# Reshaping a nanobody against a FeeM-domain protein

Our target was an N-acyl amino acid synthase FeeM catalytic core domain-containing protein.

Target sequence: MIPSFKESRRTPLNPFGGPPLELNSDFGELEGEALGLVERRYADRGLAVARERFSSRNEAGDVVCTARDGEKIVGTLTVRFDGADGLKADLLFAAELAEWRSTGVTLCEFGSLAVDKHSHDPRRVLAQVFHLGYLHAHRRARCERLIIEVNPRHVAFYRRWLGLLPYTTARHNPRVNAPAVLMSVDFATVREQIALWGGRPELLVSARSLYPLAWDEATEAAMLAKIA

Starting nanobody, numbered sequentially along the chain: EVQVVESGGGLVQPGGSLRLSCAASGFTSDEVLFAIAWYRQAPGNQHERVAIITSRGVTYYRDSVKGRFTISRDNAKNTGYLQMNSLKSEDTAVYYCATVVRPRDLEPLTEEYWGQGTQVTVSS

Modelled complex:
């Protein structure tokens, strides 16, 4: 009698991340499967903008970034460019945004970030979706400063893992009945961190950030050519 | 402690004018008035932004008030003004001034101080 093998080890675990992710981006509004992911992860995501509504008000200018593991969307991020319709952060932080605008700084807002916590490697999903958003915002569109609205309970996460800094105390958004903090970083700093750490997952602990899980230079160049 | 006091509200007929003032006081020598903003809230509605003036004097307006309202500031007095012309019934609201203040220490977070509001009523 030959005992059956357990099948749990037929697919070895990938110690550096798991199966390859398919990263895509499209102009338009957050909808469909990506919107469903955002709605499911709103309360528990480490990068959720607590005050954010789940629908975009400026469909023509937004870029929706997605990460797929097989057929399933496991990560999403919306990139919003500053313009005549402004940014979602203008609801609570219009004065701070106006001060930056008055100096000539170009702004870009990341929102609707969601990562499926059941994905194979949620931190890698986050790092790569963020890198794709950065390519659109800084490398393609030449925006200079990143804006994110963050629930106070997540400020430490964004500061620790992505190097964003808080610029305000918490303010209450009556439209969503939730507090928010304005966080920001210049994209030149993001570019430097990606260049230093990207594609070096073995350095995750020593870097004290998620940037080691971002793409290396060759992969970044290929992705940048794809979105051009 | 920074205090913000609005004044200049009142009852006015459609087409009339009012000038609101926003006096900010209580700054330490280490504090800088960053921006001045006017908000309004009508009964049953959420706050909405009306106008902003930055520290550099750049202004931004809600579309529904452009051409009718003018925001200005007097930095020597730490005072902002909202000149409201061609008033409509839709402009009836409590108007609030918010001042954004930056401490000059090494890790300055901007703070927002609100007045208690001044009533503007436009009715025939």

Every structure and every change in binding described here was predicted by computation, and none was measured.

## Round 1: F34E, A35K and E112W

Once F34E, A35K and E112W were in the sequence, predicted affinity was far lower, so the starting nanobody remained our baseline, the design to beat. In the binder's CDR1, F34 had rested against target E99, while A35 had only grazed target A95 and E99. In CDR3, E112 had formed a salt bridge with target R171.

The variant could not be placed on the target with confidence, so we had no new contacts to read. A glutamate at position 34 may have been repelled by E99, and the lysine or tryptophan may have been too large. With the swaps made together, none could be singled out.

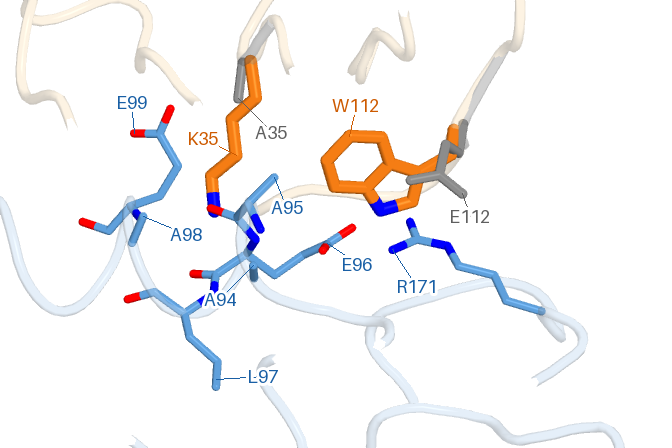
E112W and A35K laid onto the earlier pose near target A94, A95, E96, L97, A98, E99 and R171, with old side chains in gray, new ones in orange and target residues in blue. These views use one predicted model apiece and draw its polar contacts as dashes; only those that persist from model to model count as bonds in the text.

## Round 2: L109W

With L109W swapped in, the nanobody ended up a much weaker predicted binder, and the baseline stayed put. L109, in CDR3, had nestled against P166 and Y167 in a target loop. With tryptophan there, no reliable binding arrangement emerged. Leucine can adjust to the rings of proline and tyrosine, and a plausible reading was that the broad, rigid indole could not fit the same surface.

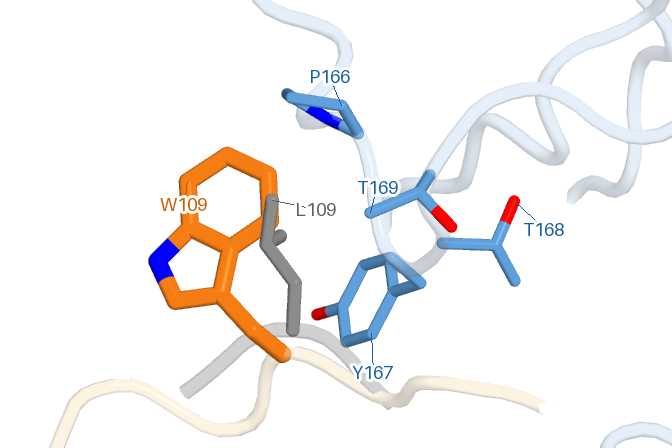
L109W laid onto the earlier pose, beside target P166, Y167, T168 and T169.

## Round 3: E112Q

Our calculations indicated that E112Q favored complex formation with the target, and this variant became the baseline. The CDR3 glutamate had both lain against target R171 and formed a salt bridge with it. Glutamine, similar in shape but neutral, kept the packing and gave up the charge pair.

Meanwhile, the binder's framework residue R49 traded a hydrogen bond to the backbone of target D90 for a salt bridge with that residue. The gain may have come from this shift, or from no longer having to strip water from a charge at position 112. Either way, a salt bridge that looked valuable proved dispensable in the model.

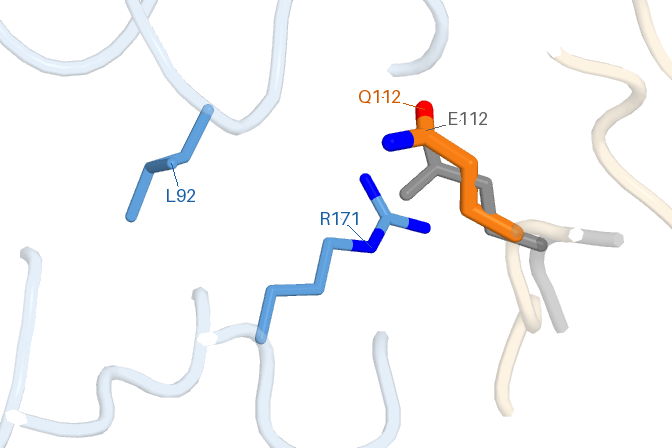
E112Q with target L92 and R171.

## Round 4: T110S

Under T110S, the modelled interface became weaker, so threonine stayed. T110, in CDR3, had hydrogen-bonded to target E96, R171 and the backbone of Y167, and its own backbone had paired with those of target Y167 and T169.

Serine kept all of these bonds, so the contacts did not explain the loss. What serine lacks is threonine's methyl group, which may have filled a little space or helped hold the binder in the extended shape that backbone pairing requires.

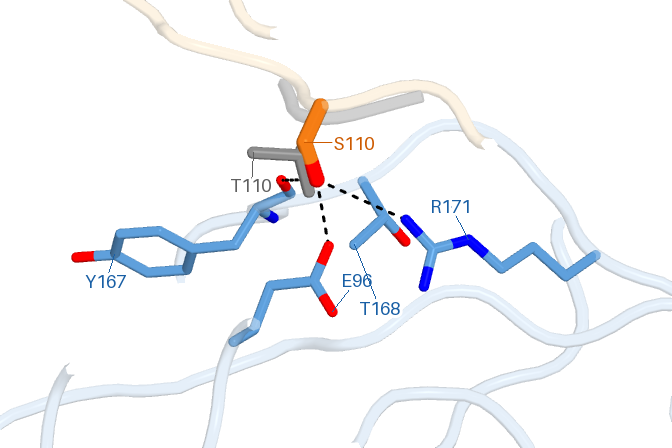
T110S with target E96, Y167, T168 and R171.

## Round 5: P108I

Predicted affinity after P108I was sharply reduced, and the swap was dropped. P108, in CDR3, had only brushed target Y167, yet the isoleucine variant had no dependable position on the target. So faint a contact could hardly account for this. Perhaps the bulky, branched side chain disturbed the loop just ahead of binder residues L109 and T110.

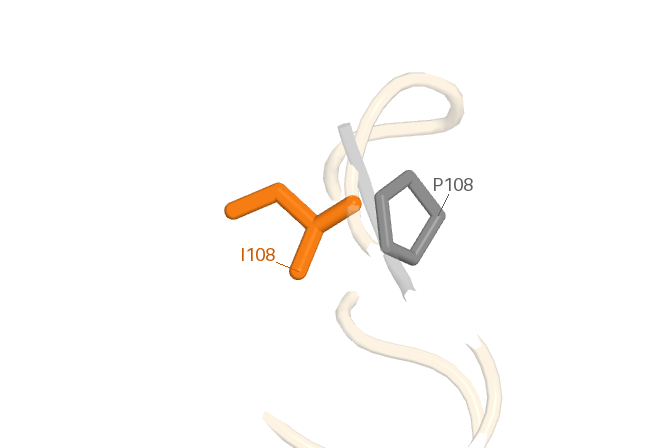
P108I, with no target residue near enough to be drawn.

## Round 6: S55Y

Once S55Y was in the sequence, computed affinity was lower, and the baseline kept its serine. In CDR2, S55 had hydrogen-bonded to E99 on a target helix. Tyrosine also carries a hydroxyl, but at the far end of a large ring, where it probably could not reach the same partner. That remained an inference, because the variant's complex was too uncertain to inspect.

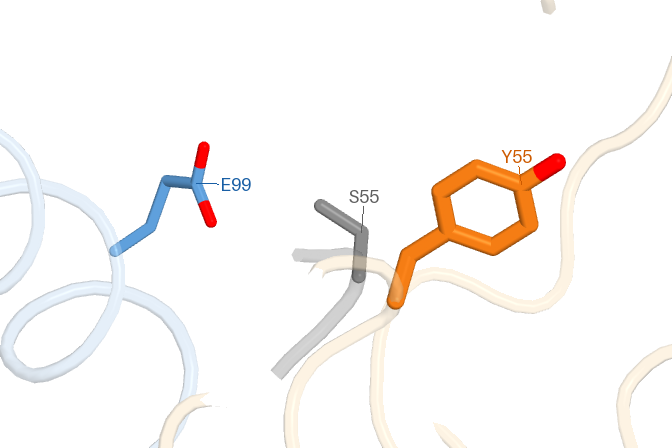
S55Y with target E99.

## Round 7: T110Y

Swapping in T110Y left us with a much weaker predicted binder, which was set aside. Threonine had tied CDR3 to both the target helix, at E96, and the stretch from Y167 to R171. With tyrosine, the model found no convincing way to seat the nanobody. Taken with the serine result, this suggested a closely fitted site, where removing a methyl group was costly and adding a ring was costlier still.

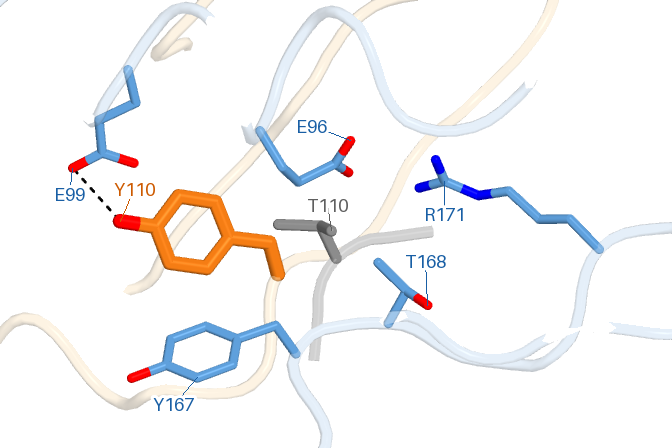
T110Y with target E96, E99, Y167, T168 and R171.

## Round 8: E107P and T110S

Our calculations indicated that E107P with T110S strongly disfavored complex formation, and neither was kept. In the baseline, CDR3 residue E107 had formed a salt bridge with target R159, while T110 had held its hydrogen-bond network. The variant gave no trustworthy complex to compare.

We had already seen T110S do less harm alone on this same baseline, so E107P likely added to the damage. Proline removed the negative charge and also restricted the backbone, and either could have mattered.

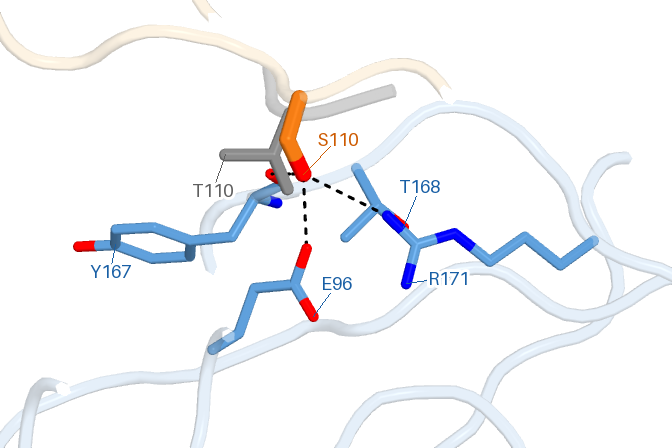
T110S, one of this round's swaps, with target E96, Y167, T168 and R171.

## Round 9: D105S and E111D

Under D105S and E111D, the predicted interface became stronger, and both CDR3 swaps joined the baseline. Position 105 had no lasting contact with the target before or after. E111 had merely skimmed target T169 and R171, whereas D111 settled against T169 and hydrogen-bonded to it. Next door, binder T110 lost its hydrogen bond to R171.

Aspartate is a methylene shorter than glutamate, which may have put its carboxylate at a better distance from T169. That was a tempting explanation, but it could not be separated from any effect of D105S.

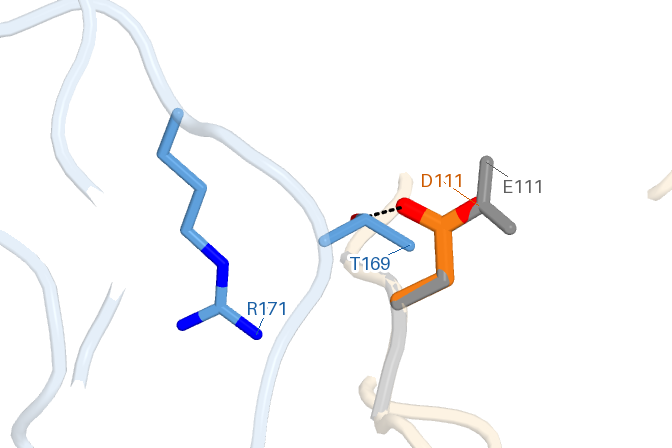
E111D with target T169 and R171.

## Round 10: V32T

Computed affinity after V32T was greatly reduced, so valine stayed. Neither residue at this CDR1 position made a persistent contact with the target, and the contacts therefore offered no explanation. Threonine has nearly valine's shape, with a hydroxyl replacing a methyl. One possibility was that the loop needed a nonpolar group here to support its own fold.

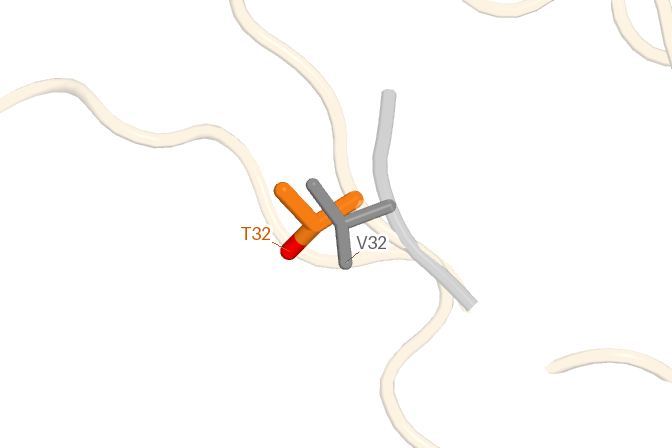
V32T, with no target residue close enough to appear.

## Round 11: E31S, T59A and P103Y

Once E31S, T59A and P103Y were in the sequence, expected affinity was higher, and all three were carried forward. They sat in CDR1, CDR2 and CDR3 respectively, and none engaged the target steadily in either form.

The new contact appeared elsewhere, as binder P108 came to rest against target Y167. An indirect effect on loop shape or overall charge seemed possible, but we could not tell which swap was responsible.

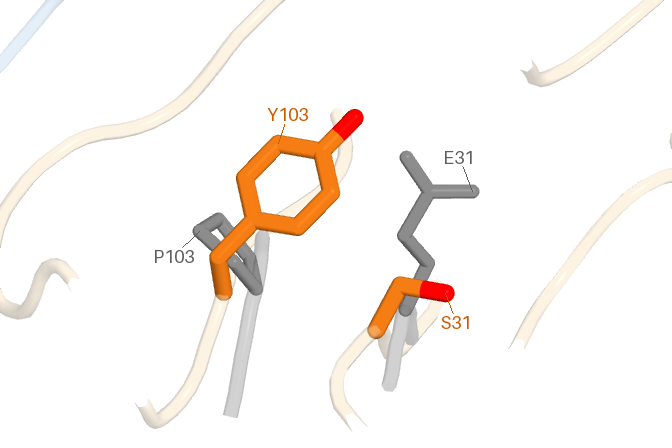
E31S and P103Y, with no target residue within drawing range.

## Round 12: S55E

With S55E swapped in, the nanobody ended up a weaker binder in the model, and the baseline did not change. S55 had hydrogen-bonded to target E99 through both its backbone and its side chain. Glutamate preserved the backbone bond but replaced the hydroxyl with a negative charge close to E99.

The neighboring binder residue R56 gained a salt bridge with E99, which apparently did not make up for the repulsion and the lost bond. As with tyrosine, the result pointed to a need for a small hydrogen-bond donor.

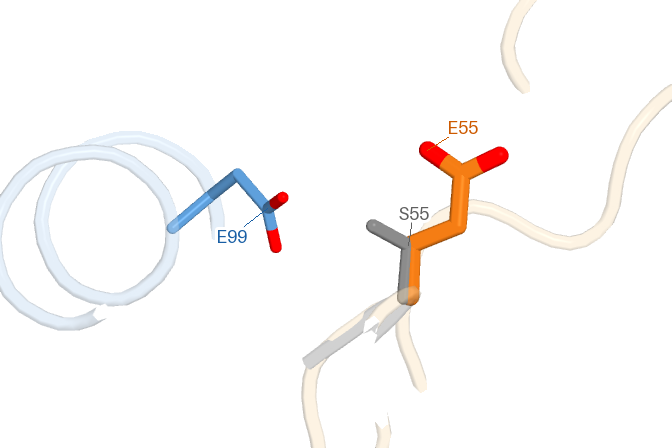
S55E with target E99.

## Round 13: P108G

Our calculations indicated that P108G favored complex formation, and glycine entered the baseline. Proline had been packing against target Y167, while glycine hardly reached it, so direct contact did not explain the gain.

Glycine permits backbone angles that other residues resist, and it may have let the adjoining CDR3 residues meet the target with less strain. That reading also fitted the poor result with isoleucine, which is both bulky and conformationally restricted.

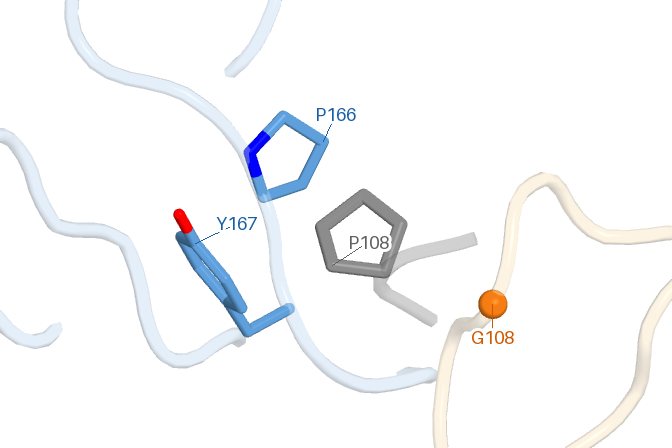
P108G with target P166 and Y167.

## Round 14: I52F, S55T and D111I

Under I52F, S55T and D111I, the computed interface became much weaker, and all three were discarded. In CDR2, F52 covered target A94, A95 and A98 as isoleucine had, but T55 lost serine's hold on E99. In CDR3, I111 still touched target T169, without aspartate's hydrogen bond.

The changes spread further. Binder T54 came away from target A98 and E99, and binder R49 left A94 and bonded to the backbone of target L91. Binder F34 and H47 picked up contacts with target A95 and P174, respectively. The larger side chains may have pushed CDR2 away from the helix, although no single swap could be blamed.

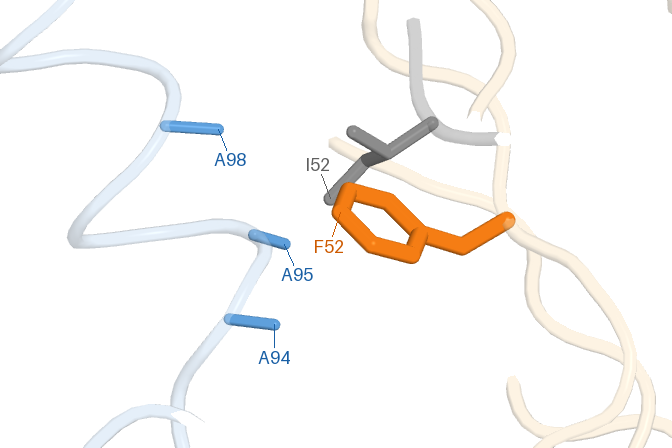
I52F with target A94, A95 and A98.

## Round 15: V58I and D111E

Predicted affinity after V58I and D111E was essentially unchanged, so the baseline stood. In CDR2, I58 leaned on target S102 just as valine had. In CDR3, E111 stayed against target T169 but lost the hydrogen bond. Either that bond was worth little or the swaps offset each other, which was another reason not to credit round 9 to aspartate alone.

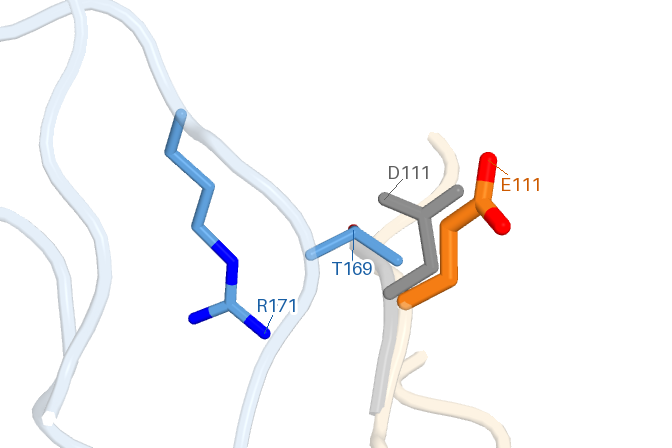
D111E with target T169 and R171.

## Round 16: L106Y

Once L106Y was in the sequence, modelled affinity was about the same, and leucine was retained. L106, in CDR3, had made only glancing contact with target T169, and tyrosine made none that lasted. This side chain probably lay at the margin of the interface, with room for a ring but little for it to do.

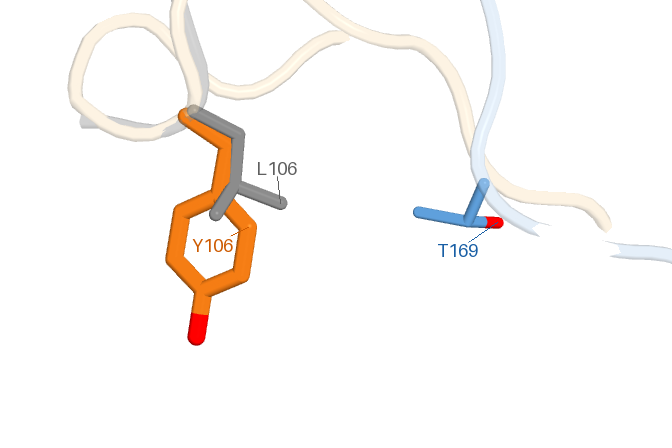
L106Y with target T169.

## The resulting design

The best design was the one from round 13, carrying E31S, T59A, P103Y, D105S, P108G, E111D and E112Q. It was predicted to bind far better than the starting nanobody, and its interface was modelled with confidence.

Final sequence: EVQVVESGGGLVQPGGSLRLSCAASGFTSDSVLFAIAWYRQAPGNQHERVAIITSRGVAYYRDSVKGRFTISRDNAKNTGYLQMNSLKSEDTAVYYCATVVRYRSLEGLTDQYWGQGTQVTVSS

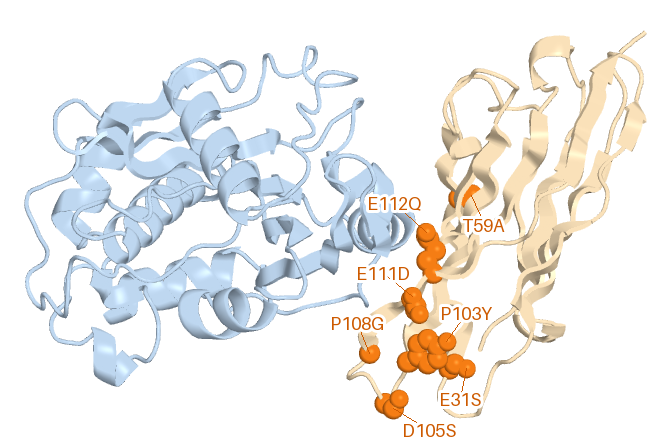
The whole final complex, with the target in pale blue, the binder in pale orange and the side chains that differ from the start as orange spheres.

## What this target wanted from a binder

Along the target helix from A94 to S102, the favored design offered mostly nonpolar packing from binder F34, I52, T54, V58, Y60 and V100, with framework R49 reaching target D90 and A94. Opposite target E99, the predictions preferred a small donor, serine, at position 55.

Along the target stretch from P166 to R171, they favored leucine over tryptophan at binder position 109, and threonine at 110 to pair with the target backbone and bond to E96. They also preferred glycine at 108 and neutral glutamine at 112. Aspartate suited 111 without being clearly essential, and binder E107 supplied a negative charge for target R159.

The predictions argued against large rings at 55, 109 and 110, a negative charge at 55, serine at 110, isoleucine at 108 and probably proline at 107. They also favored keeping valine at 32, where even a small polar change was costly despite the lack of any steady contact with the target.